User: This site mixes exposed aromatic rings with acidic and basic side chains, so an antibody has to cover greasy surface without stranding charges. The target is a lipocalin-like domain-containing protein from Cytophagales.

Target sequence: MSASHTWAQTGPAKKAQQLTPYELLQGVWATSKEENAVFWVRGSSLYYTDFQDTPVRYSITASKLTIYNEGTPSTSRIKKLTKDSLVYVNEFGFVGRMYKRK

Starting antibody Fv: VH: QVQLVQSGAEVKKPGSSVKVSCKASGGTFSNYLVGWVRQAPGQGLEWVGSVDLIVRGRNYARKFQGRVTITADKSSNIAYMELTSLRFEDTAVYYCARYGGIRVKKSDSGSYGGMVVWGQGTTVTVSS VL: QSALTQPPSASGSPGQSVTISCTGTYNDSGEILPVSWYQQHAGKVPKLMIFEDNKRPSGVPDRFSGSKSGNTASLTVSGLQAEDEADYYCSSVDDNIDENVFGGGTKLTVL

Here is the predicted structure of the unmutated complex.
Amino acid sequence: MSASHTWAQTGPAKKAQQLTPYELLQGVWATSKEENAVFWVRGSSLYYTDFQDTPVRYSITASKLTIYNEGTPSTSRIKKLTKDSLVYVNEFGFVGRMYKRK
Amino acid sequence: QVQLVQSGAEVKKPGSSVKVSCKASGGTFSNYLVGWVRQAPGQGLEWVGSVDLIVRGRNYARKFQGRVTITADKSSNIAYMELTSLRFEDTAVYYCARYGGIRVKKSDSGSYGGMVVWGQGTTVTVSS
Amino acid sequence: QSALTQPPSASGSPGQSVTISCTGTYNDSGEILPVSWYQQHAGKVPKLMIFEDNKRPSGVPDRFSGSKSGNTASLTVSGLQAEDEADYYCSSVDDNIDENVFGGGTKLTVL
């Protein structure tokens, strides 16, 4: 009885607090919670709102987001990524601040 | 190839506002990052701000504390920088510049980082 | 007092090499973010010479090269020519305030 309760303590509740960068990036992103979306991420595809018919692939770590455009890959440094916020610096020095929509 | 053509020189009084335009020809702003840089007489380059038209975001240098607004009209391919509450030290040449290379669509590529295409500059003189 | 420090001047004779440094004073990690270099002749608009530390745009001669180590970036001009006389600016992102910054500039004189 006591041994079976130990594994339950490490279950899904801790997984929600330990989401991977890939999982945190999923969803719809905008420049504020009141603005229209500027991109969304579903699985391994990223969709810019103004280019919905041309999804791009990406890769992500805790510190880097790489977008695989039809040209040269574009890598941004991630400053913050939570379940509802993303701050990044792209290779041109633009600082993006994004908030997840519902 | 893209060229950036800016509006003409301005002479302004302290406390007034200026709005500088930057029109892209031979290309578009809609897939690009556009920056504004100024240079006071005999001084170095100073970043004012940028707009990213793909993700619709804006960055401003804190030095301009709510005095600058950078906008763009995608349909006309014109970017604007408006600076308000002008001071004598705002006297400078103001440049727009387009960053190279990040494209969703391959056909637009130059693959450069940095400010690769520059406007001719707009001289703003603040004088009483 | 830029967050990127450049020497105010540099000089060399034709055919020699000159290196211009750009040091980040804001960088807690000991490394600066990717650096670009711009050339500006007197009375002219700036021109991008180097981006992403060491890459050249099309049309920039290969005698212009860039490097970066830790918090210092360098522009090297080899085979110095009279037309290389200009002001040179480095640029990067100040990671502490999330702003683009330029160095104060270096006036390169060809002797």

How should I read the trials?

Model: Every structure and verdict on binding is computed, with no experiment behind it. Each trial is compared with the parent, the best design so far. Antibody residues are marked heavy or light and numbered sequentially along each chain.

User: Heavy Ser111, in CDR-H3, has no steady target contact. Is a gain, a loss or no difference predicted from heavy serine 111 to isoleucine?

Model: A predicted loss. The variant cannot be placed reliably on the target, so contacts offer no explanation.

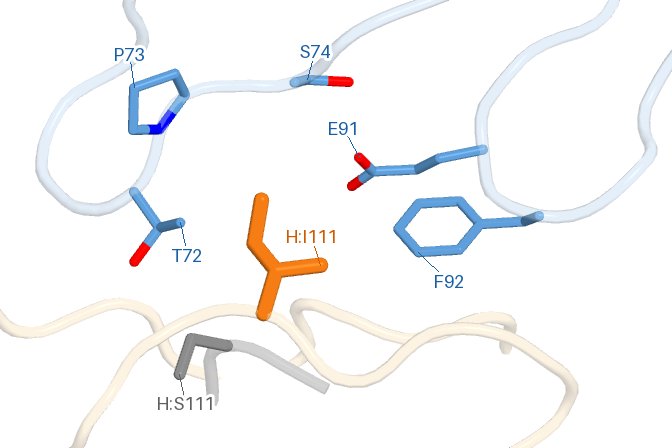
Heavy serine 111 to isoleucine, old side chain gray and new orange, with target residues including Glu91 and Phe92 in blue. The close-ups each come from a single predicted structure, whose polar contacts are dashed; only those that persist from model to model count as bonds in the text.

User: Heavy Ser30 in CDR-H1 has no steady partner, and light Glu52 in CDR-L2 grazes target Glu91. Evaluate heavy serine 30 to arginine with light glutamate 52 to asparagine: better, worse or equivalent?

Model: A better predicted binder, and the new parent. Heavy Arg30 and heavy Ile54 both gain contact with target Phe51, while light Asn52 still grazes target Glu91. Covering the ring may help, as may removing an acid beside another acid, but this trial cannot separate the two.

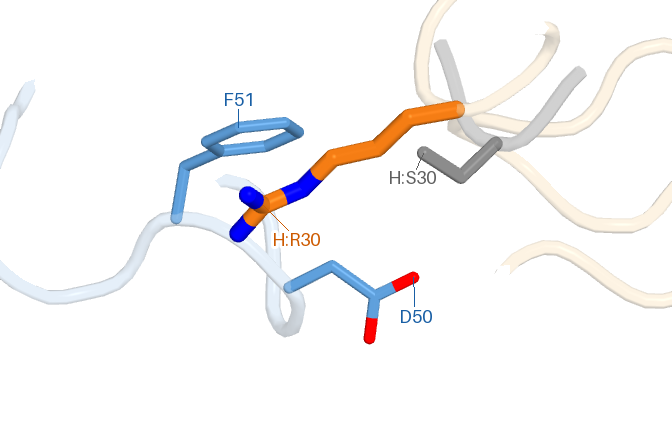
Heavy serine 30 to arginine, with target Asp50 and Phe51.

User: Light Asp95 in CDR-L3 makes a salt bridge and a backbone hydrogen bond with target Lys79. Could light aspartate 95 to serine give a tighter hold?

Model: No, a looser hold is predicted. Serine only brushes that lysine. Heavy Ile102 and Arg103 gain backbone hydrogen bonds to target Asn69, but these apparently do not make up for the lost charge pair.

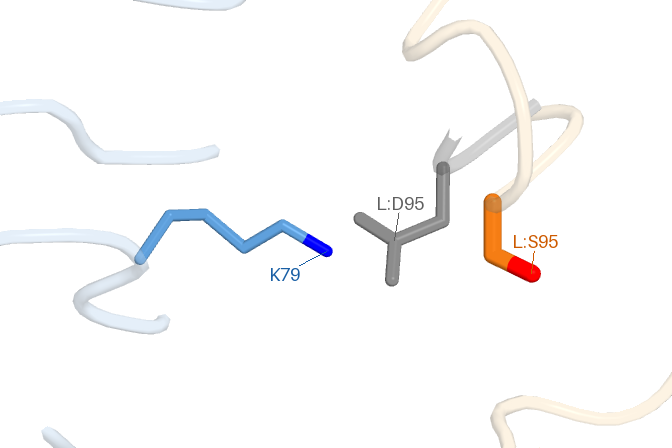
Light aspartate 95 to serine, with target Lys79.

User: Heavy Leu33 in CDR-H1 rests against target Phe92 and Phe94, and light Asn52 skims target Glu91. I'm deciding whether to order heavy leucine 33 to tryptophan with light asparagine 52 to lysine. Better or worse than the parent?

Model: Worse; predicted binding drops. Tryptophan keeps both rings, and lysine touches target Thr72, hydrogen-bonds to the target Pro73 backbone and pairs with target Glu91. Other contacts shift, and the losses include the bridge from heavy Arg56 to target Asp50 and heavy Ile54's contact with target Phe51. The bulkier ring may displace its neighbors, though either change could be responsible.

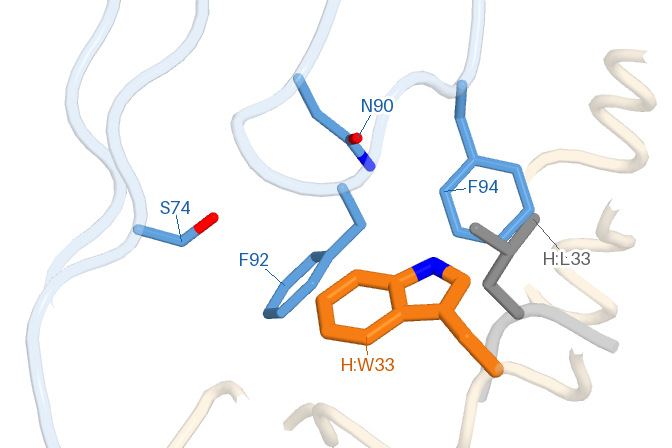
Heavy leucine 33 to tryptophan, with target Ser74, Asn90, Phe92 and Phe94.

User: Light Val93 in CDR-L3 sits against target Val89 and Gly93. Could you check whether light valine 93 to asparagine gives the target a stronger partner?

Model: No, a far weaker one is predicted, with no dependable placement. A polar amide probably pays for shedding water in a nonpolar spot that suits valine.

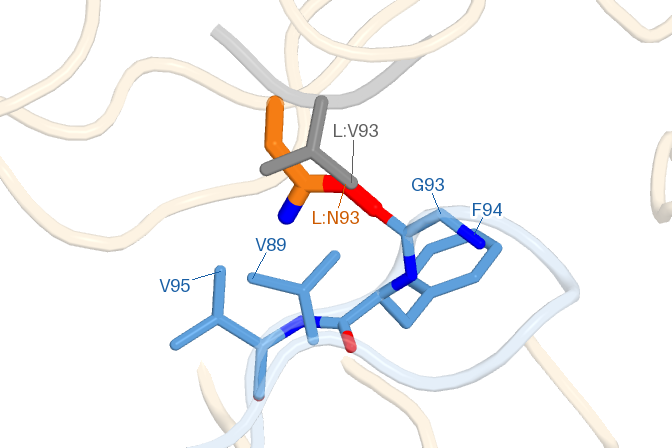
Light valine 93 to asparagine, with target Val89, Gly93, Phe94 and Val95.

User: Heavy Arg56 in CDR-H2 lies against target Val38 and forms a salt bridge with target Asp50. Gain, loss or no difference from heavy arginine 56 to serine?

Model: A large predicted loss. Serine keeps neither contact, and light Leu33 also leaves target Arg77. Arginine likely does two jobs here, packing with its long stem and pairing with its charged tip.

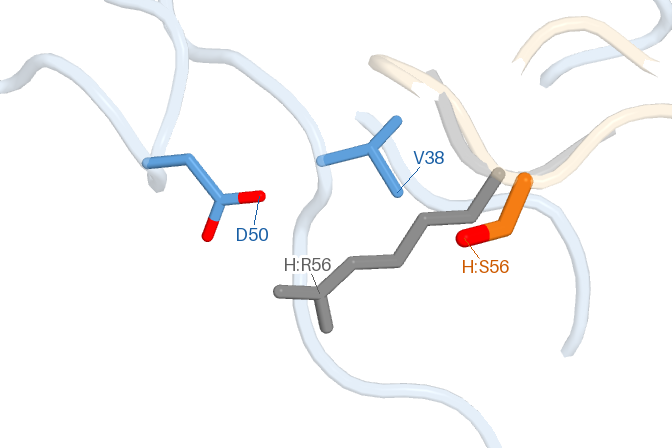
Heavy arginine 56 to serine, with target Val38 and Asp50.

User: Heavy Arg30 leans on target Phe51. How does heavy arginine 30 to glutamate rate: better, worse or equivalent?

Model: A worse binder, as modelled. Glutamate finds no steady partner and heavy Ile54 loses target Phe51, although heavy Lys105 reaches target Thr54. Like the original serine, glutamate fails to engage the ring, which suggests that arginine's contact is useful.

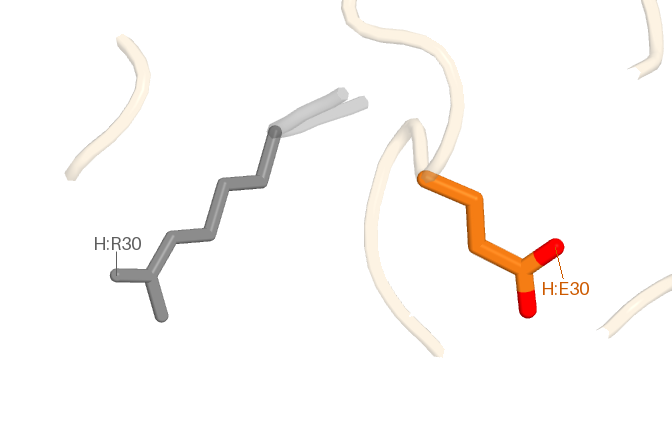
Heavy arginine 30 to glutamate, with the old binder laid onto the new pose and no target residue near enough to draw.

User: Heavy Tyr99 in CDR-H3 touches target Phe92. Could heavy tyrosine 99 to phenylalanine tighten the hold?

Model: Yes, a tighter hold is predicted, and this becomes the parent. The ring now meets both target Phe92 and Phe94, and dropping the hydroxyl plausibly suits that oily patch. Elsewhere, light Glu31 gains a salt bridge with target Arg77, light Pro34 touches the same arginine, and light Leu33 reaches target Lys79.

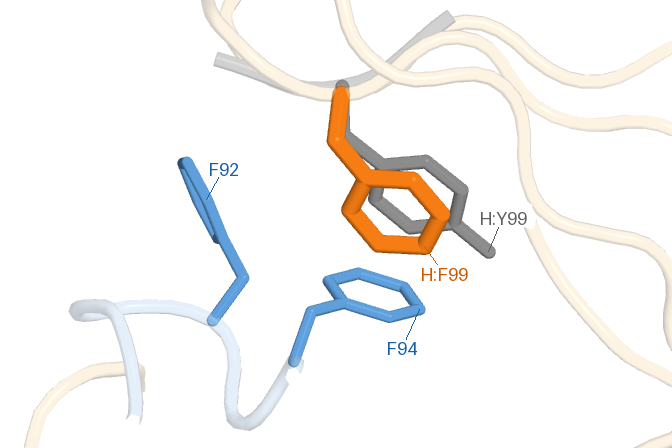
Heavy tyrosine 99 to phenylalanine, with target Phe92 and Phe94.

User: Heavy Gly57 in CDR-H2 just reaches target Thr31, and heavy Gly100 in CDR-H3 grazes target Phe92. If I order heavy glycine 57 to lysine with heavy glycine 100 to lysine, should I expect better or worse binding?

Model: Far worse; predicted binding drops sharply, and no reliable arrangement emerges. Either position might lack room for lysine or need glycine's backbone freedom, but the pair leaves the cause open.

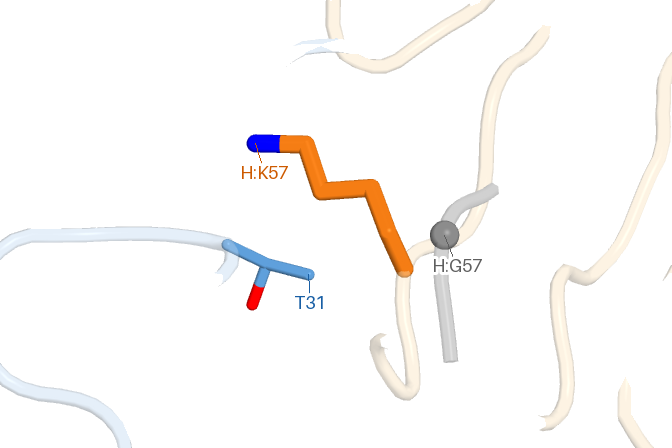
Heavy glycine 57 to lysine, laid onto the earlier design's pose, with target Thr31.

User: Heavy Gly100 grazes target Phe92, and light Glu31 in CDR-L1 pairs with target Arg77. Could you check whether heavy glycine 100 to leucine with light glutamate 31 to tryptophan makes a stronger partner?

Model: No, an equivalent one by prediction, so the parent stays. Leucine still only grazes the ring, and tryptophan has no steady contact. Target Arg77 loses light Leu33 too, but gains a hydrogen bond with light Asn52 and a salt bridge with light Asp53, which may compensate.

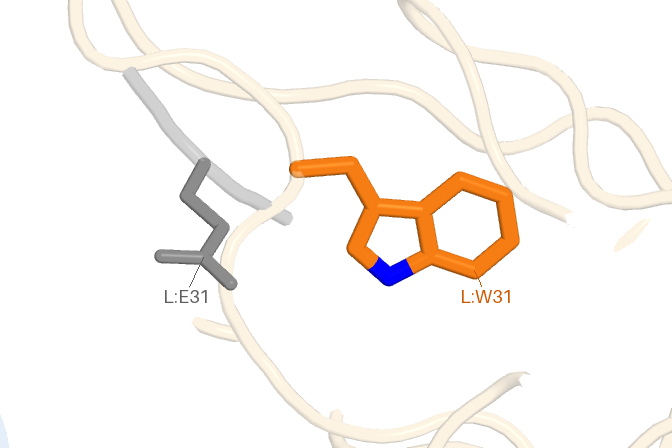
Light glutamate 31 to tryptophan, with the old binder laid onto the new pose and no target residue near enough to draw.

User: Heavy Gly57 lightly touches target Thr31. Gain, loss or no difference from heavy glycine 57 to arginine alone?

Model: A large computed loss, again without a trustworthy placement. Both variants with a long, basic side chain here fare badly, while heavy position 100 accepts leucine. That points to heavy position 57 as the likelier trouble in the double lysine trial, whether through size, charge or backbone strain.

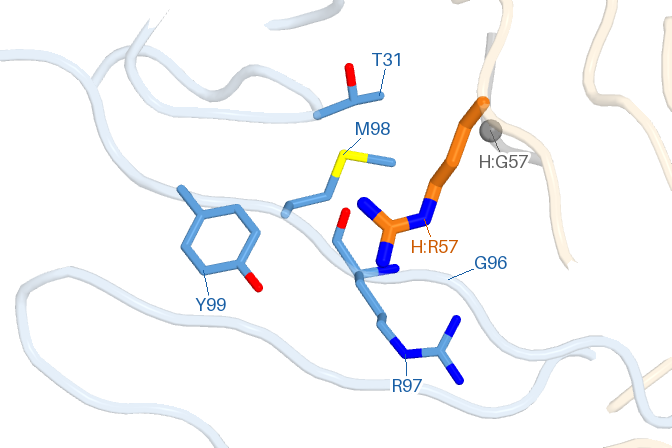
Heavy glycine 57 to arginine, laid onto the earlier design's pose, with target residues including Thr31, Arg97 and Met98.

User: Heavy Ile54 in CDR-H2 rests on target Tyr48. Evaluate heavy isoleucine 54 to leucine: better, worse or equivalent?

Model: A better predicted binder, carried forward as the parent. Leucine spans target Tyr48 and Phe51, and heavy Ile102 gains target Ile67, while light Leu33 loses target Arg77. Moving the branch farther from the backbone probably fits the two rings better at the same size.

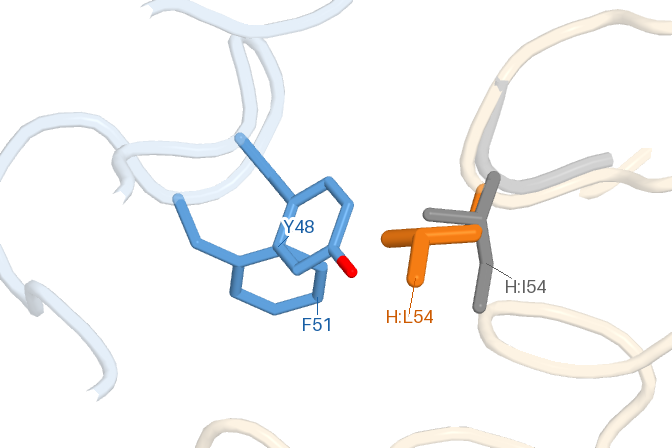
Heavy isoleucine 54 to leucine, with target Tyr48 and Phe51.

User: Light Leu33 in CDR-L1 lies against target Lys79. Could light leucine 33 to phenylalanine give a firmer grip?

Model: No, the modelled hold stays similar, and the parent is kept. Phenylalanine retains that lysine and adds target Val89, so an extra contact need not bring a benefit.

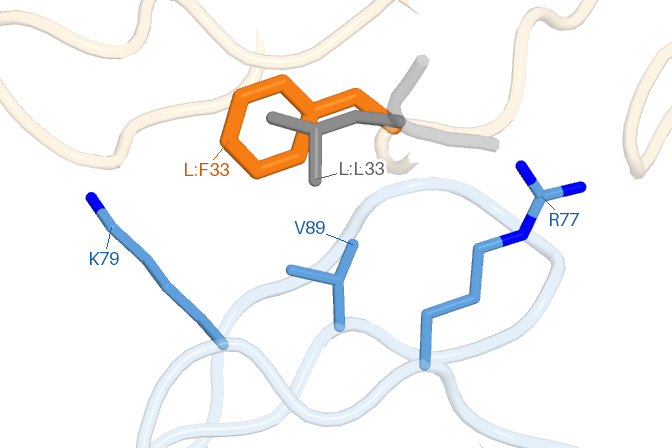
Light leucine 33 to phenylalanine, with target Arg77, Lys79 and Val89.

User: Heavy Leu53 in CDR-H2 makes only glancing contact with target Asp50. I'm considering ordering heavy leucine 53 to threonine. Better or worse than the parent?

Model: Worse; expected binding drops. Threonine has no steady target contact, but so small a difference explains little. Leucine may instead support the loop that carries heavy Leu54 and Arg56.

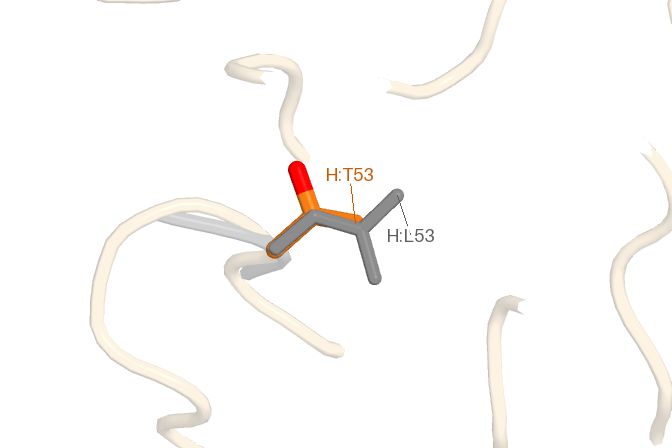
Heavy leucine 53 to threonine, with no target residue near enough to draw.

User: Heavy Ser111 has no steady partner, and light Glu31 bridges to target Arg77. Could you check whether heavy serine 111 to asparagine with light glutamate 31 to aspartate makes a stronger partner?

Model: No, the prediction is equivalent, and the parent stands. Asparagine also lacks a steady contact, and the shorter acid keeps the bridge. Given the isoleucine result, heavy position 111 may prefer a polar side chain.

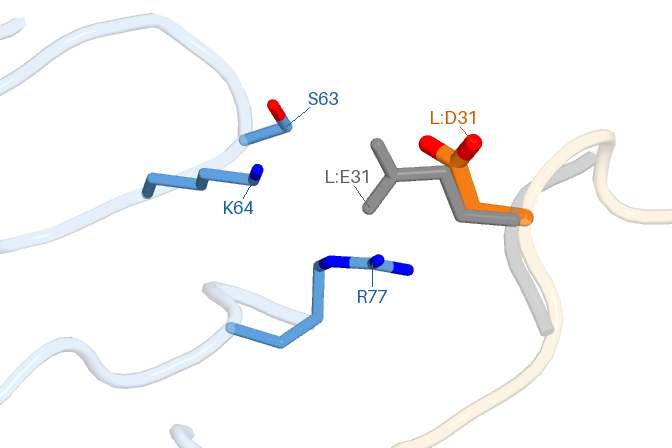
Light glutamate 31 to aspartate, with target Ser63, Lys64 and Arg77.

User: Heavy Lys106 in CDR-H3 rests against target Glu70. Gain, loss or no difference from heavy lysine 106 to leucine?

Model: Essentially no predicted difference, so the change is not kept. Leucine touches the same glutamate, suggesting that this contact uses lysine's hydrocarbon stem more than its charge.

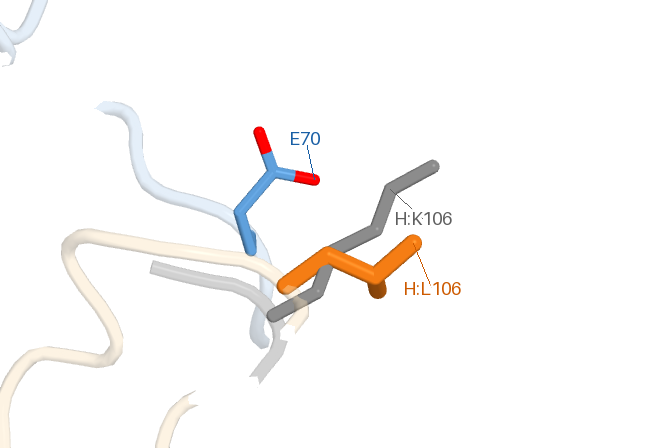
Heavy lysine 106 to leucine, with target Glu70.

User: Which design comes out best overall?

Model: The one combining heavy serine 30 to arginine, light glutamate 52 to asparagine, heavy tyrosine 99 to phenylalanine and heavy isoleucine 54 to leucine. It is predicted to bind far better than the start, with a confidently modelled interface.

Its sequence: VH: QVQLVQSGAEVKKPGSSVKVSCKASGGTFRNYLVGWVRQAPGQGLEWVGSVDLLVRGRNYARKFQGRVTITADKSSNIAYMELTSLRFEDTAVYYCARFGGIRVKKSDSGSYGGMVVWGQGTTVTVSS VL: QSALTQPPSASGSPGQSVTISCTGTYNDSGEILPVSWYQQHAGKVPKLMIFNDNKRPSGVPDRFSGSKSGNTASLTVSGLQAEDEADYYCSSVDDNIDENVFGGGTKLTVL

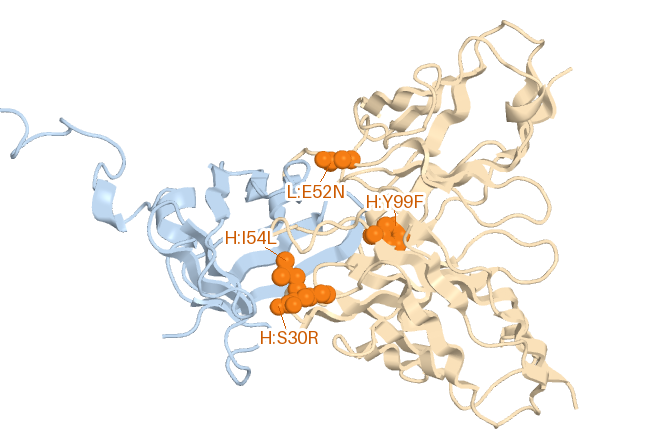
The whole final complex, target pale blue and binder pale orange, with side chains that differ from the start as orange spheres.

User: What does this target want from a binder?

Model: The predictions favor well-fitted, largely nonpolar cover for two aromatic patches. Heavy Phe99 meets target Phe92 and Phe94, with heavy Leu33 also on the latter. Heavy Leu54 and Val104 cover target Tyr48 and Phe51, with heavy Arg30 against that phenylalanine. Light position 93 suits a compact hydrophobe such as valine, facing target Val89 and Gly93.

They also favor keeping two charge pairs: heavy Arg56 with target Asp50, and light Asp95 with target Lys79. Light positions 31 and 33 and heavy position 106 appear more forgiving.

They argue against shortening either of those paired antibody residues to serine, putting an acid at heavy position 30, making light Val93 or heavy Leu53 polar, placing isoleucine at heavy position 111, or replacing heavy Gly57 with a long, basic side chain.